Client: The target is a proteasome alpha-type subunit domain protein from Apansporoblastina: MFLDPEKSLNLFSSKGKLTQCDNALKAALNSALSLGCSSNDGAVIMSCKSLSSLVDKKNYHKVFQVCPSIGVTYSGLQPDFRAQLVVAQRICQDYFDVYWRFPYLDVFINEFCLSVQEFSQKGGLRPFGTFLIFCGETKNGPCCYQMDPSGSFKQVELVTAGKNYEEAIKFLEKRRENLDDNIVNGVNVLKEFEGR

The starting binder is a nanobody: QVQLQESGGGLVQAGGSLRLSCAASGRTESLKAMGWFRQAPGKEREFVTAIRFPGGRKNYADSVKGRFTISRDNAKNTAYLQMNSLKPEDTAVYYCAGRDESKRPGYPPEIYWGQGTQVTVSS

Co-folded model of the target and the binder:
């Protein structure tokens, strides 16, 4: 009887990687482009709608509200993201039930990452095939966070995920400025890869 | 749909006590919590305390914990705020608040506000 470590457990391999999370990340990075960008005057998230002409684009969304003060977008598997969105919204609602206000983004991120880490670390559960990008306010101002399939998160001023993310981040790095510029340059990047 | 009526505000010397009342009327069967906020001149309205109706769980702002007590009378749909060991910095307009259950996760529920009652603590 053989245990297949890549199927049964999130094991540390001889190469120092968590193999199931690496595969989930690769799947997320092969999907439609999403981005997040922050500056002193604001934060923005955007996503590319990669839909055929037969789909009603008005009813297909990739940017969602977690609560009034926190937005999220993703690259990767839509069904996985929808499951994560339900958990995220519940976390914020539970917080509101106690404090009568919604959490700052950094407070939310610390609670939410535990749900993702539980999935990535338990045998018999696959990691979510999503790369998440959040925006919102902290006590120290607007910011963005990224979160990979393992639940590892990082505060970022600029992040891209999905197809062509490396080219997208190179374009935006050179042009990152205030909120208005970041919005315009972000839209231009998304148009370059969506439908030109 | 829900109306809230505060009473019990007034002037009190530092170290004294006051008891505020808030009676809820109208469609009160939807209420899941009641609480108190306050607003001092030049400041934003701040949370003081709340009580959840199922289970009776209470929550207090750090600035009032140990001095203030929230309670309710289920039969009368009335919440009470007992304020002890009052300090001049407790001077504010106190607002009763009630909320129903949120219809959608991640969205704020409907919050109902009273007109407010002045509490003044002299030194």
């Amino acid at each position: 009887m053989f245990l297949d470590p890549e199927k049964s457990l999130n094991l540390f391999s001889s190469k120092g990687k968590l193999t199931q999370c690496d595969n989930a990340l690769k799947a997320a990075l092969n999907s439609a482009l999403s981005l997040g960008c922050s500056s002193n005057d604001g934060a923005v998230i955007m996503s590319c709608k990669s839909l055929s002409s037969l789909v009603d684009k008005k009813n297909y969304h990739k940017v969602f509200q977690v609560c009034p003060s926190i937005g999220v977008t993703y690259s990767g598997l839509q069904p996985d993201f929808r499951a994560q969105l339900v958990v995220a919204q519940r976390i914020c609602q539970d917080y509101f039930d106690v404090y009568w206000r919604f959490p700052y983004l950094d407070v939310f991120i610390n609670e939410f990452c535990l749900s993702v880490q539980e999935f990535s670390q338990k045998g018999g559960l696959r990691p979510f095939g999503t790369f998440l990008i959040f925006c919102g306010e902290t006590k120290n101002g607007p910011c963005c966070y990224q979160m990979d399939p393992s639940g590892s998160f990082k505060q970022v001023e600029l992040v891209t995920a999905g197809k062509n993310y490396e080219e997208a981040i190179k374009f935006l790095e050179k042009r990152r400025e205030n909120l208005d510029d970041n919005i315009v340059n972000g839209v231009n990047v998304l148009k370059e890869f969506e439908g030109r | 749909q829900v109306q809230l009526q505060e009473s019990g505000g007034g002037l009190v010397q530092a170290g004294g006590s006051l008891r505020l009342s808030c009676a809820a009327s109208g469609r009160t069967e939807s209420l899941k919590a009641m609480g108190w906020f306050r607003q001092a001149p030049g400041k934003e309205r701040e949370f003081v305390t709340a009580i959840r109706f199922p289970g009776g769980r209470k929550n207090y702002a750090d600035s009032v914990k140990g001095r203030f007590t929230i309670s309710r009378d289920n039969a009368k749909n009335t919440a009470y705020l007992q304020m002890n060991s009052l300090k001049p910095e407790d001077t504010a307009v106190y607002y009763c608040a009630g909320r129903d259950e949120s219809k959608r996760p991640g969205y704020p529920p409907e919050i109902y506000w009273g007109q407010g009652t002045q509490v003044t603590v002299s030194s």

Where do they meet?

Consultant: Numbering each chain sequentially, the target's site spans a helical stretch from Gln89 to Tyr99, strand residues Gln65 to Cys67, and loop residues Pro68, Trp100 and Phe102. The binder surrounds Trp100 with Ala33, Phe37, Phe47, Ala50, Ala97 and Arg99, while its CDR3 loop reaches across to Gln65. All structures and binding effects here are computer predictions, not laboratory measurements.

Client: What does Lys32Arg do in the binder's CDR1?

Consultant: Predicted binding is essentially unchanged. Neither lysine nor arginine holds a steady contact with the target in this setting, so the starting design stays.

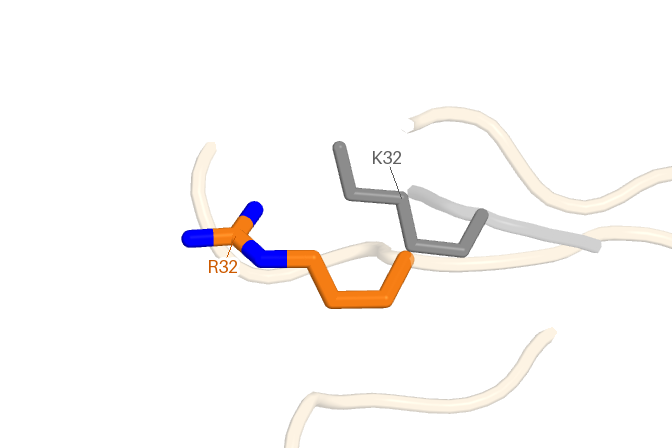
Lys32Arg, with no target residue near enough to draw; close-ups show old side chains gray, new ones orange and target residues blue. In every panel, a dashed line is a polar contact in that particular model; the description keeps to bonds found in a majority of the models.

Client: And Arg99His, in CDR3?

Consultant: The modelled interaction gets much stronger. Arginine forms a salt bridge and a backbone hydrogen bond with the target's Asp97 and rests against Trp100. Histidine instead nestles against the target's Phe96, Asp97 and Trp100, so a compact ring seems to suit this aromatic corner. In the binder's CDR2, Arg52 also gains a salt bridge to the target's Asp94, and Arg57 engages the target's Val98 and Tyr99. This becomes the best design so far.

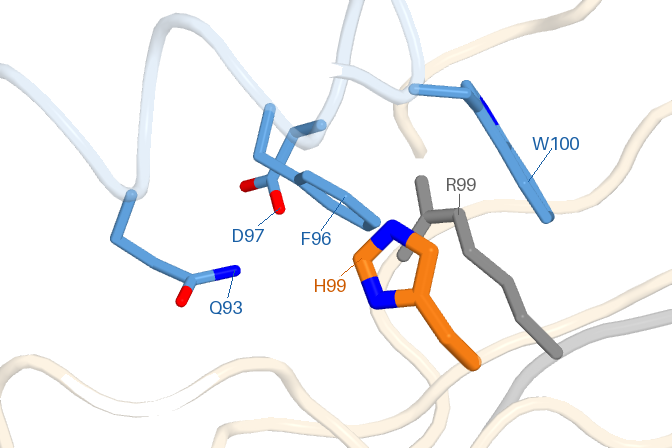
Arg99His beside the target's Gln93, Phe96, Asp97 and Trp100.

Client: What about Lys32Gly on that design?

Consultant: Computed binding goes down sharply. Lysine only grazes the target's Asp97, and glycine makes no steady contact, but the binder's Ala33, Arg57 and Asn59 also lose interactions. Glycine's flexibility may loosen CDR1 and unsettle its surroundings.

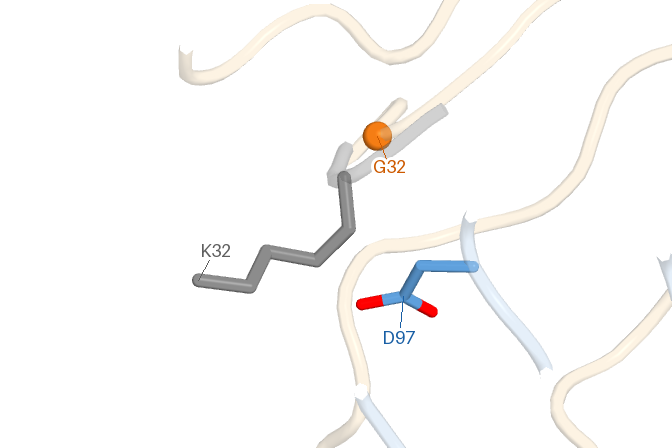
Lys32Gly near the target's Asp97.

Client: How does Arg57Leu fare?

Consultant: It scores about level with the best design so far and is not kept. Arginine lies against the target's Val98 and hydrogen bonds to Tyr99, whereas leucine just brushes Val98. That hydrogen bond appears dispensable here.

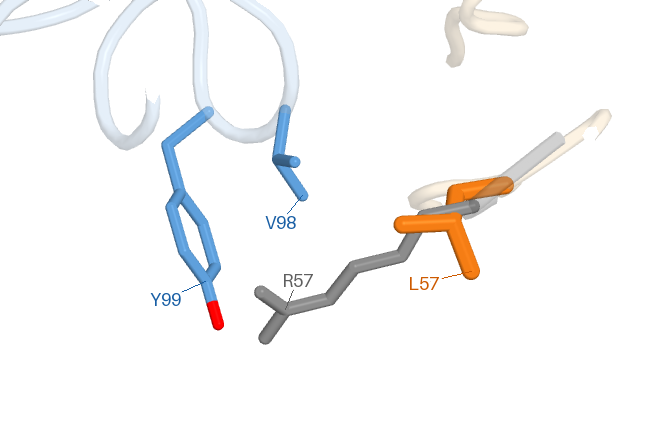
Arg57Leu with the target's Val98 and Tyr99.

Client: Suppose Gly35Ser and Gly106Ser go in together?

Consultant: Predicted binding is greatly reduced, and the mutant cannot be placed reliably on the target. Beforehand, Gly35 in CDR1 lightly touches the target's Trp100, and the backbone of Gly106 in CDR3 hydrogen bonds to the target's Gln65. Either serine might crowd its surroundings, but their effects cannot be separated.

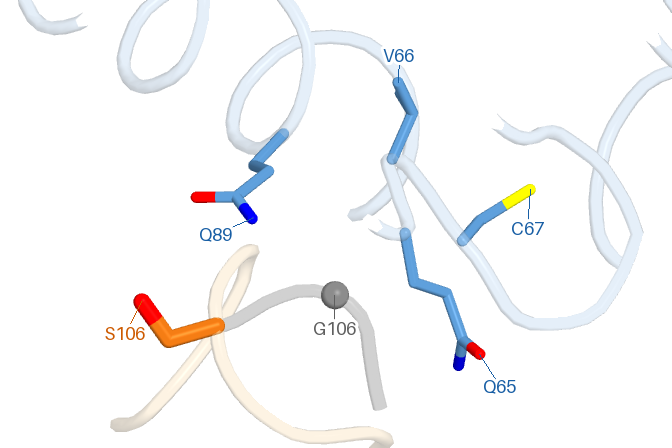
Gly106Ser, overlaid on the earlier design's pose, with the target's Gln65, Val66, Cys67 and Gln89.

Client: What about Lys32Arg with Gly106Ala?

Consultant: This mutant scores above the best design so far and replaces it. Where lysine only grazes the target's Asp97, Arg32 forms salt bridges with both Asp94 and Asp97, despite approaching the target's like-charged Arg90. Ala106 trades glycine's backbone hydrogen bond for packing against the target's Gln65, a contact the binder's Tyr107 loses. Arginine's broad charged tip plausibly suits the acidic pair, but neither swap is isolated on this background, so the credit goes to them jointly.

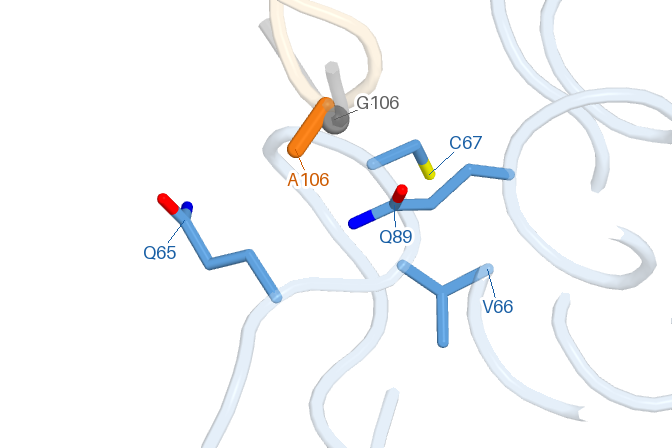
Gly106Ala with the target's Gln65, Val66, Cys67 and Gln89.

Client: How about Tyr107Lys with Pro109Gln, both in CDR3?

Consultant: The modelled interaction gets far weaker, with no dependable docked arrangement. In the best design so far, the backbone of Tyr107 hydrogen bonds to the target's Gln93, and Pro109 sits against the target's Phe96. Losing proline's rigidity could reshape the loop, though the added positive charge could also matter.

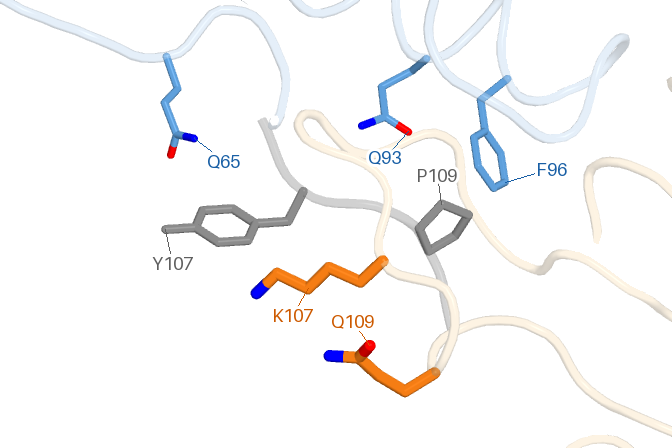
Tyr107Lys and Pro109Gln, overlaid on the earlier design's pose, with the target's Gln65, Gln93 and Phe96.

Client: And Tyr107Phe with Pro109Asn?

Consultant: Computed binding falls steeply. Phe107 lacks the backbone bond to the target's Gln93 and only skims Pro68. Asn109 keeps the contact with the target's Phe96 and adds a hydrogen bond to Gln93, but the binder's Pro108 comes away from the target's Phe102. Both paired mutants remove Pro109, which suggests it shapes the loop without proving it.

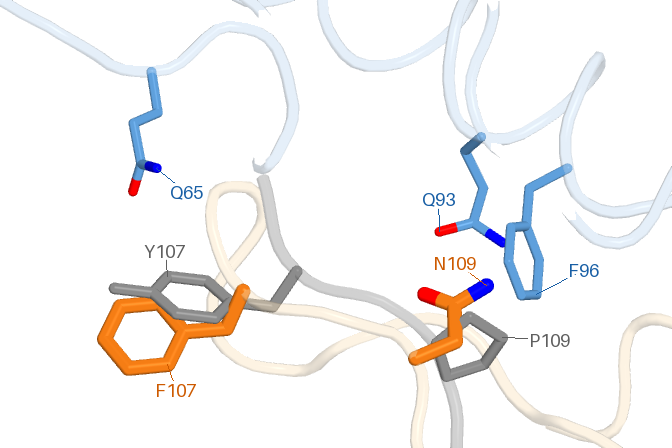
Tyr107Phe and Pro109Asn with the target's Gln65, Gln93 and Phe96.

Client: What happens with Asn59Gln plus His99Lys?

Consultant: The mutant scores far below the best design so far, and its placement is uncertain. The swaps remove Asn59 in CDR2, which hydrogen bonds to the backbone of the target's Val98, and the histidine ring lying against the target's Phe96, Asp97 and Trp100. This mutant alone cannot say which matters.

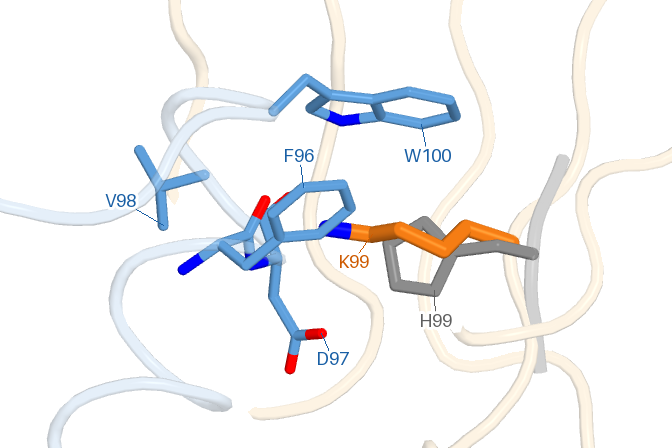
His99Lys, overlaid on the earlier design's pose, with the target's Phe96, Asp97, Val98 and Trp100.

Client: Then Asn59Gln by itself?

Consultant: Predicted binding is much reduced. Glutamine still touches the target's Val98 and Tyr99, but the backbone hydrogen bond disappears. It offers the same amide on a chain one carbon longer, so exact reach appears to count.

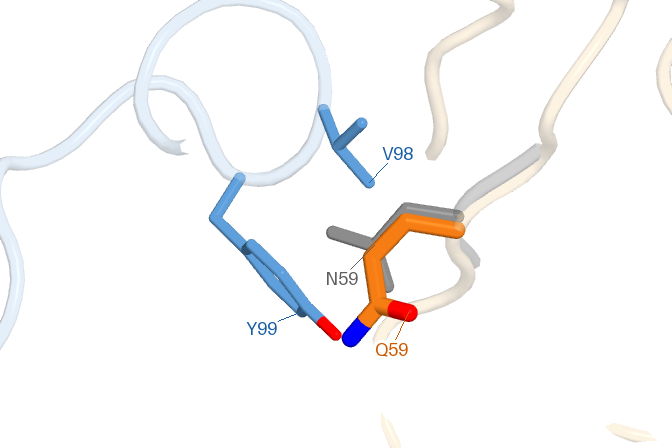
Asn59Gln with the target's Val98 and Tyr99.

Client: And His99Lys by itself?

Consultant: Computed binding goes down a long way. Lysine keeps contact with the target's Phe96 and Trp100 and forms a salt bridge to Asp97, while the binder's Arg32 loses its bridges to Asp94 and Asp97. Lysine may be competing for that acidic patch. Like the original arginine, it pairs with Asp97 yet scores below the histidine ring.

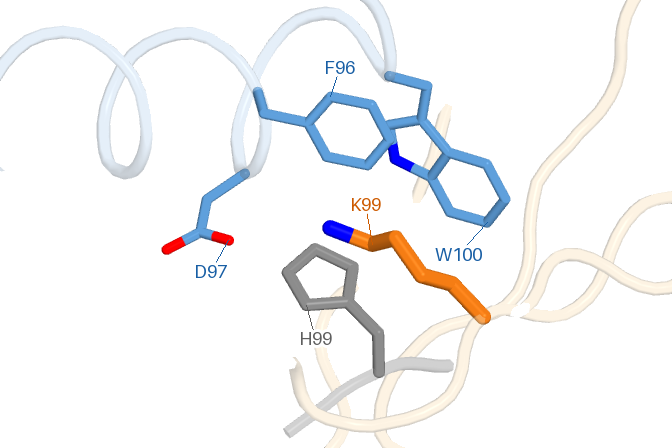
His99Lys with the target's Phe96, Asp97 and Trp100.

Client: What does Arg57Leu with Ser102Arg do?

Consultant: The modelled interaction gets weaker. Leu57 rests on the target's Val98 without the hydrogen bond to Tyr99. In CDR3, Ser102 scarcely meets the target's Gln93, whereas Arg102 hydrogen bonds to the backbones of the target's Val66 and Gln89 and lies against Cys67 and Phe102. Other contacts appear too, but the binder's Ala106, Asp-free loop neighbour Tyr107 and Pro108 lose their holds on the target's Gln65, Gln93 and Phe102. Arginine may displace the loop, though Arg57Leu was neutral only on an earlier background and cannot be cleared.

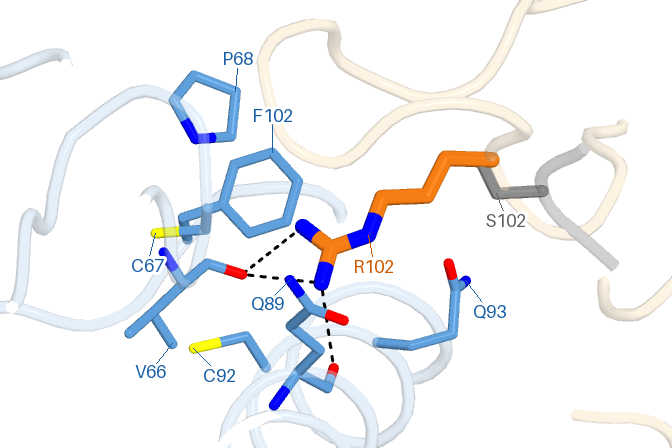
Ser102Arg with the target's Val66, Cys67, Pro68, Gln89, Cys92, Gln93 and Phe102.

Client: What about Ala33Arg, in CDR1?

Consultant: Predicted binding is severely reduced, and no trustworthy pose emerges. Alanine fits against the target's Asp97 and Trp100. There is probably no room for arginine, even with an acidic partner nearby.

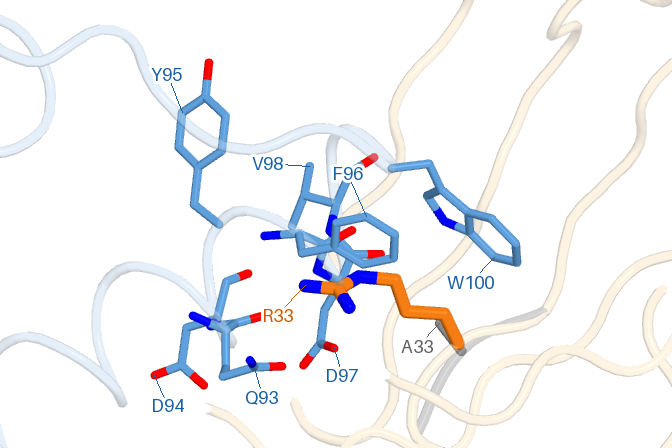
Ala33Arg, overlaid on the earlier design's pose, with the target's residues Gln93 through Trp100.

Client: How does Tyr107Asp do?

Consultant: Computed binding goes up, making this the best design so far. Aspartate keeps the same backbone hydrogen bond to the target's Gln93 that tyrosine makes, so the contacts do not explain the gain. The aromatic ring is evidently not required.

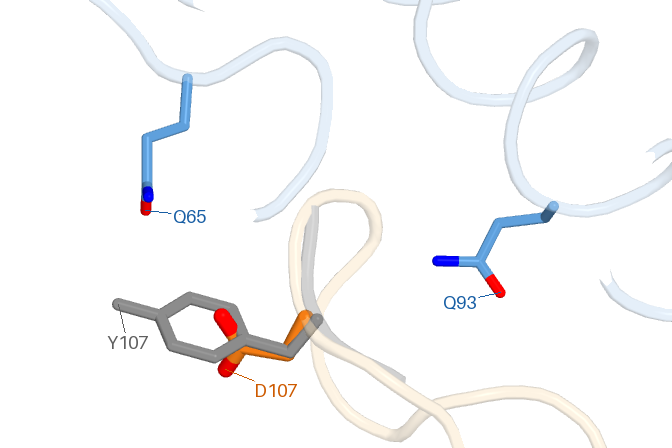
Tyr107Asp with the target's Gln65 and Gln93.

Client: And Ser102Lys on that design?

Consultant: It scores far below the best design so far. Serine's faint contact with the target's Gln93 gives way to a lysine with no steady partner. The binder's His99 gains a hydrogen bond to the target's Asp97, and Pro109 takes over from Pro108 against the target's Phe102, but Asp107 loses its bond to Gln93. As with arginine here, a long positive side chain seems to shift the loop.

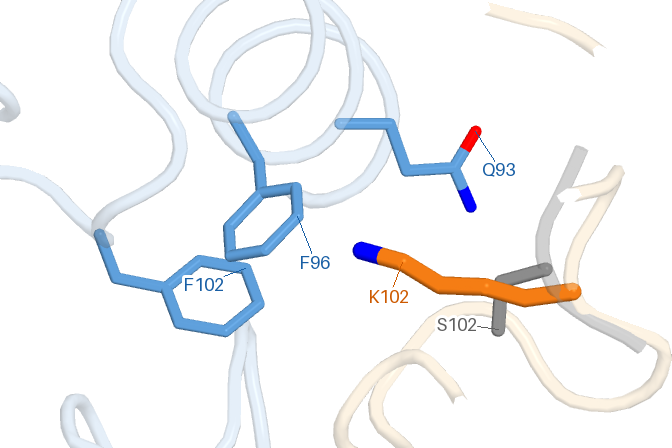
Ser102Lys with the target's Gln93, Phe96 and Phe102.

Client: Which design comes out best overall?

Consultant: The one carrying Lys32Arg, Arg99His, Gly106Ala and Tyr107Asp. Its predicted binding is greatly improved over the start, and its interface is modelled with confidence. Its sequence is: QVQLQESGGGLVQAGGSLRLSCAASGRTESLRAMGWFRQAPGKEREFVTAIRFPGGRKNYADSVKGRFTISRDNAKNTAYLQMNSLKPEDTAVYYCAGHDESKRPADPPEIYWGQGTQVTVSS

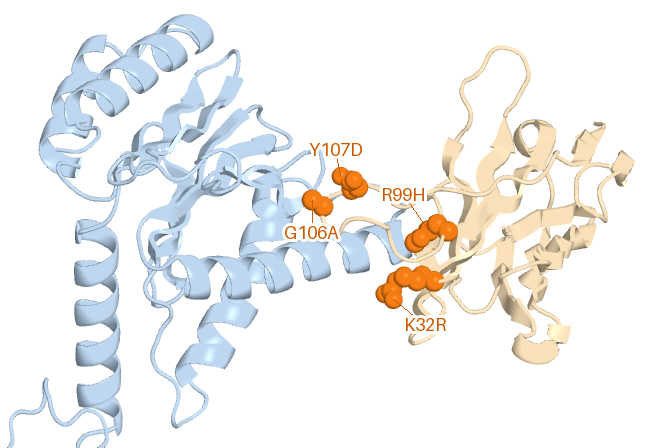
The final complex, with the target pale blue, the binder pale orange and side chains that differ from the start as orange spheres.

Client: So what does this target want from a binder?

Consultant: The predictions favor a snug pocket around the target's Trp100, built from the binder's small Ala33, Ala50 and Ala97, aromatic Phe37 and Phe47, and Ile111. Binder position 99 does best with histidine, and position 59 with asparagine reaching the backbone of the target's Val98.

The target's Asp94 and Asp97 are met by the binder's Arg32 and Arg52, and its Arg90 by the binder's Glu101. In CDR3, the favored pattern is a small Ser102, Ala106 against the target's Gln65, Asp107 with its backbone bonded to the target's Gln93, and Pro108 and Pro109 against the target's Phe102 and Phe96. Binder position 57 appears more tolerant.

The predictions argue against glycine at binder position 32, glutamine at 59, and long positive side chains at 33, 99 or 102. Replacing Pro109 or putting serine at 35 or 106 also looks risky, though that evidence comes only from paired swaps.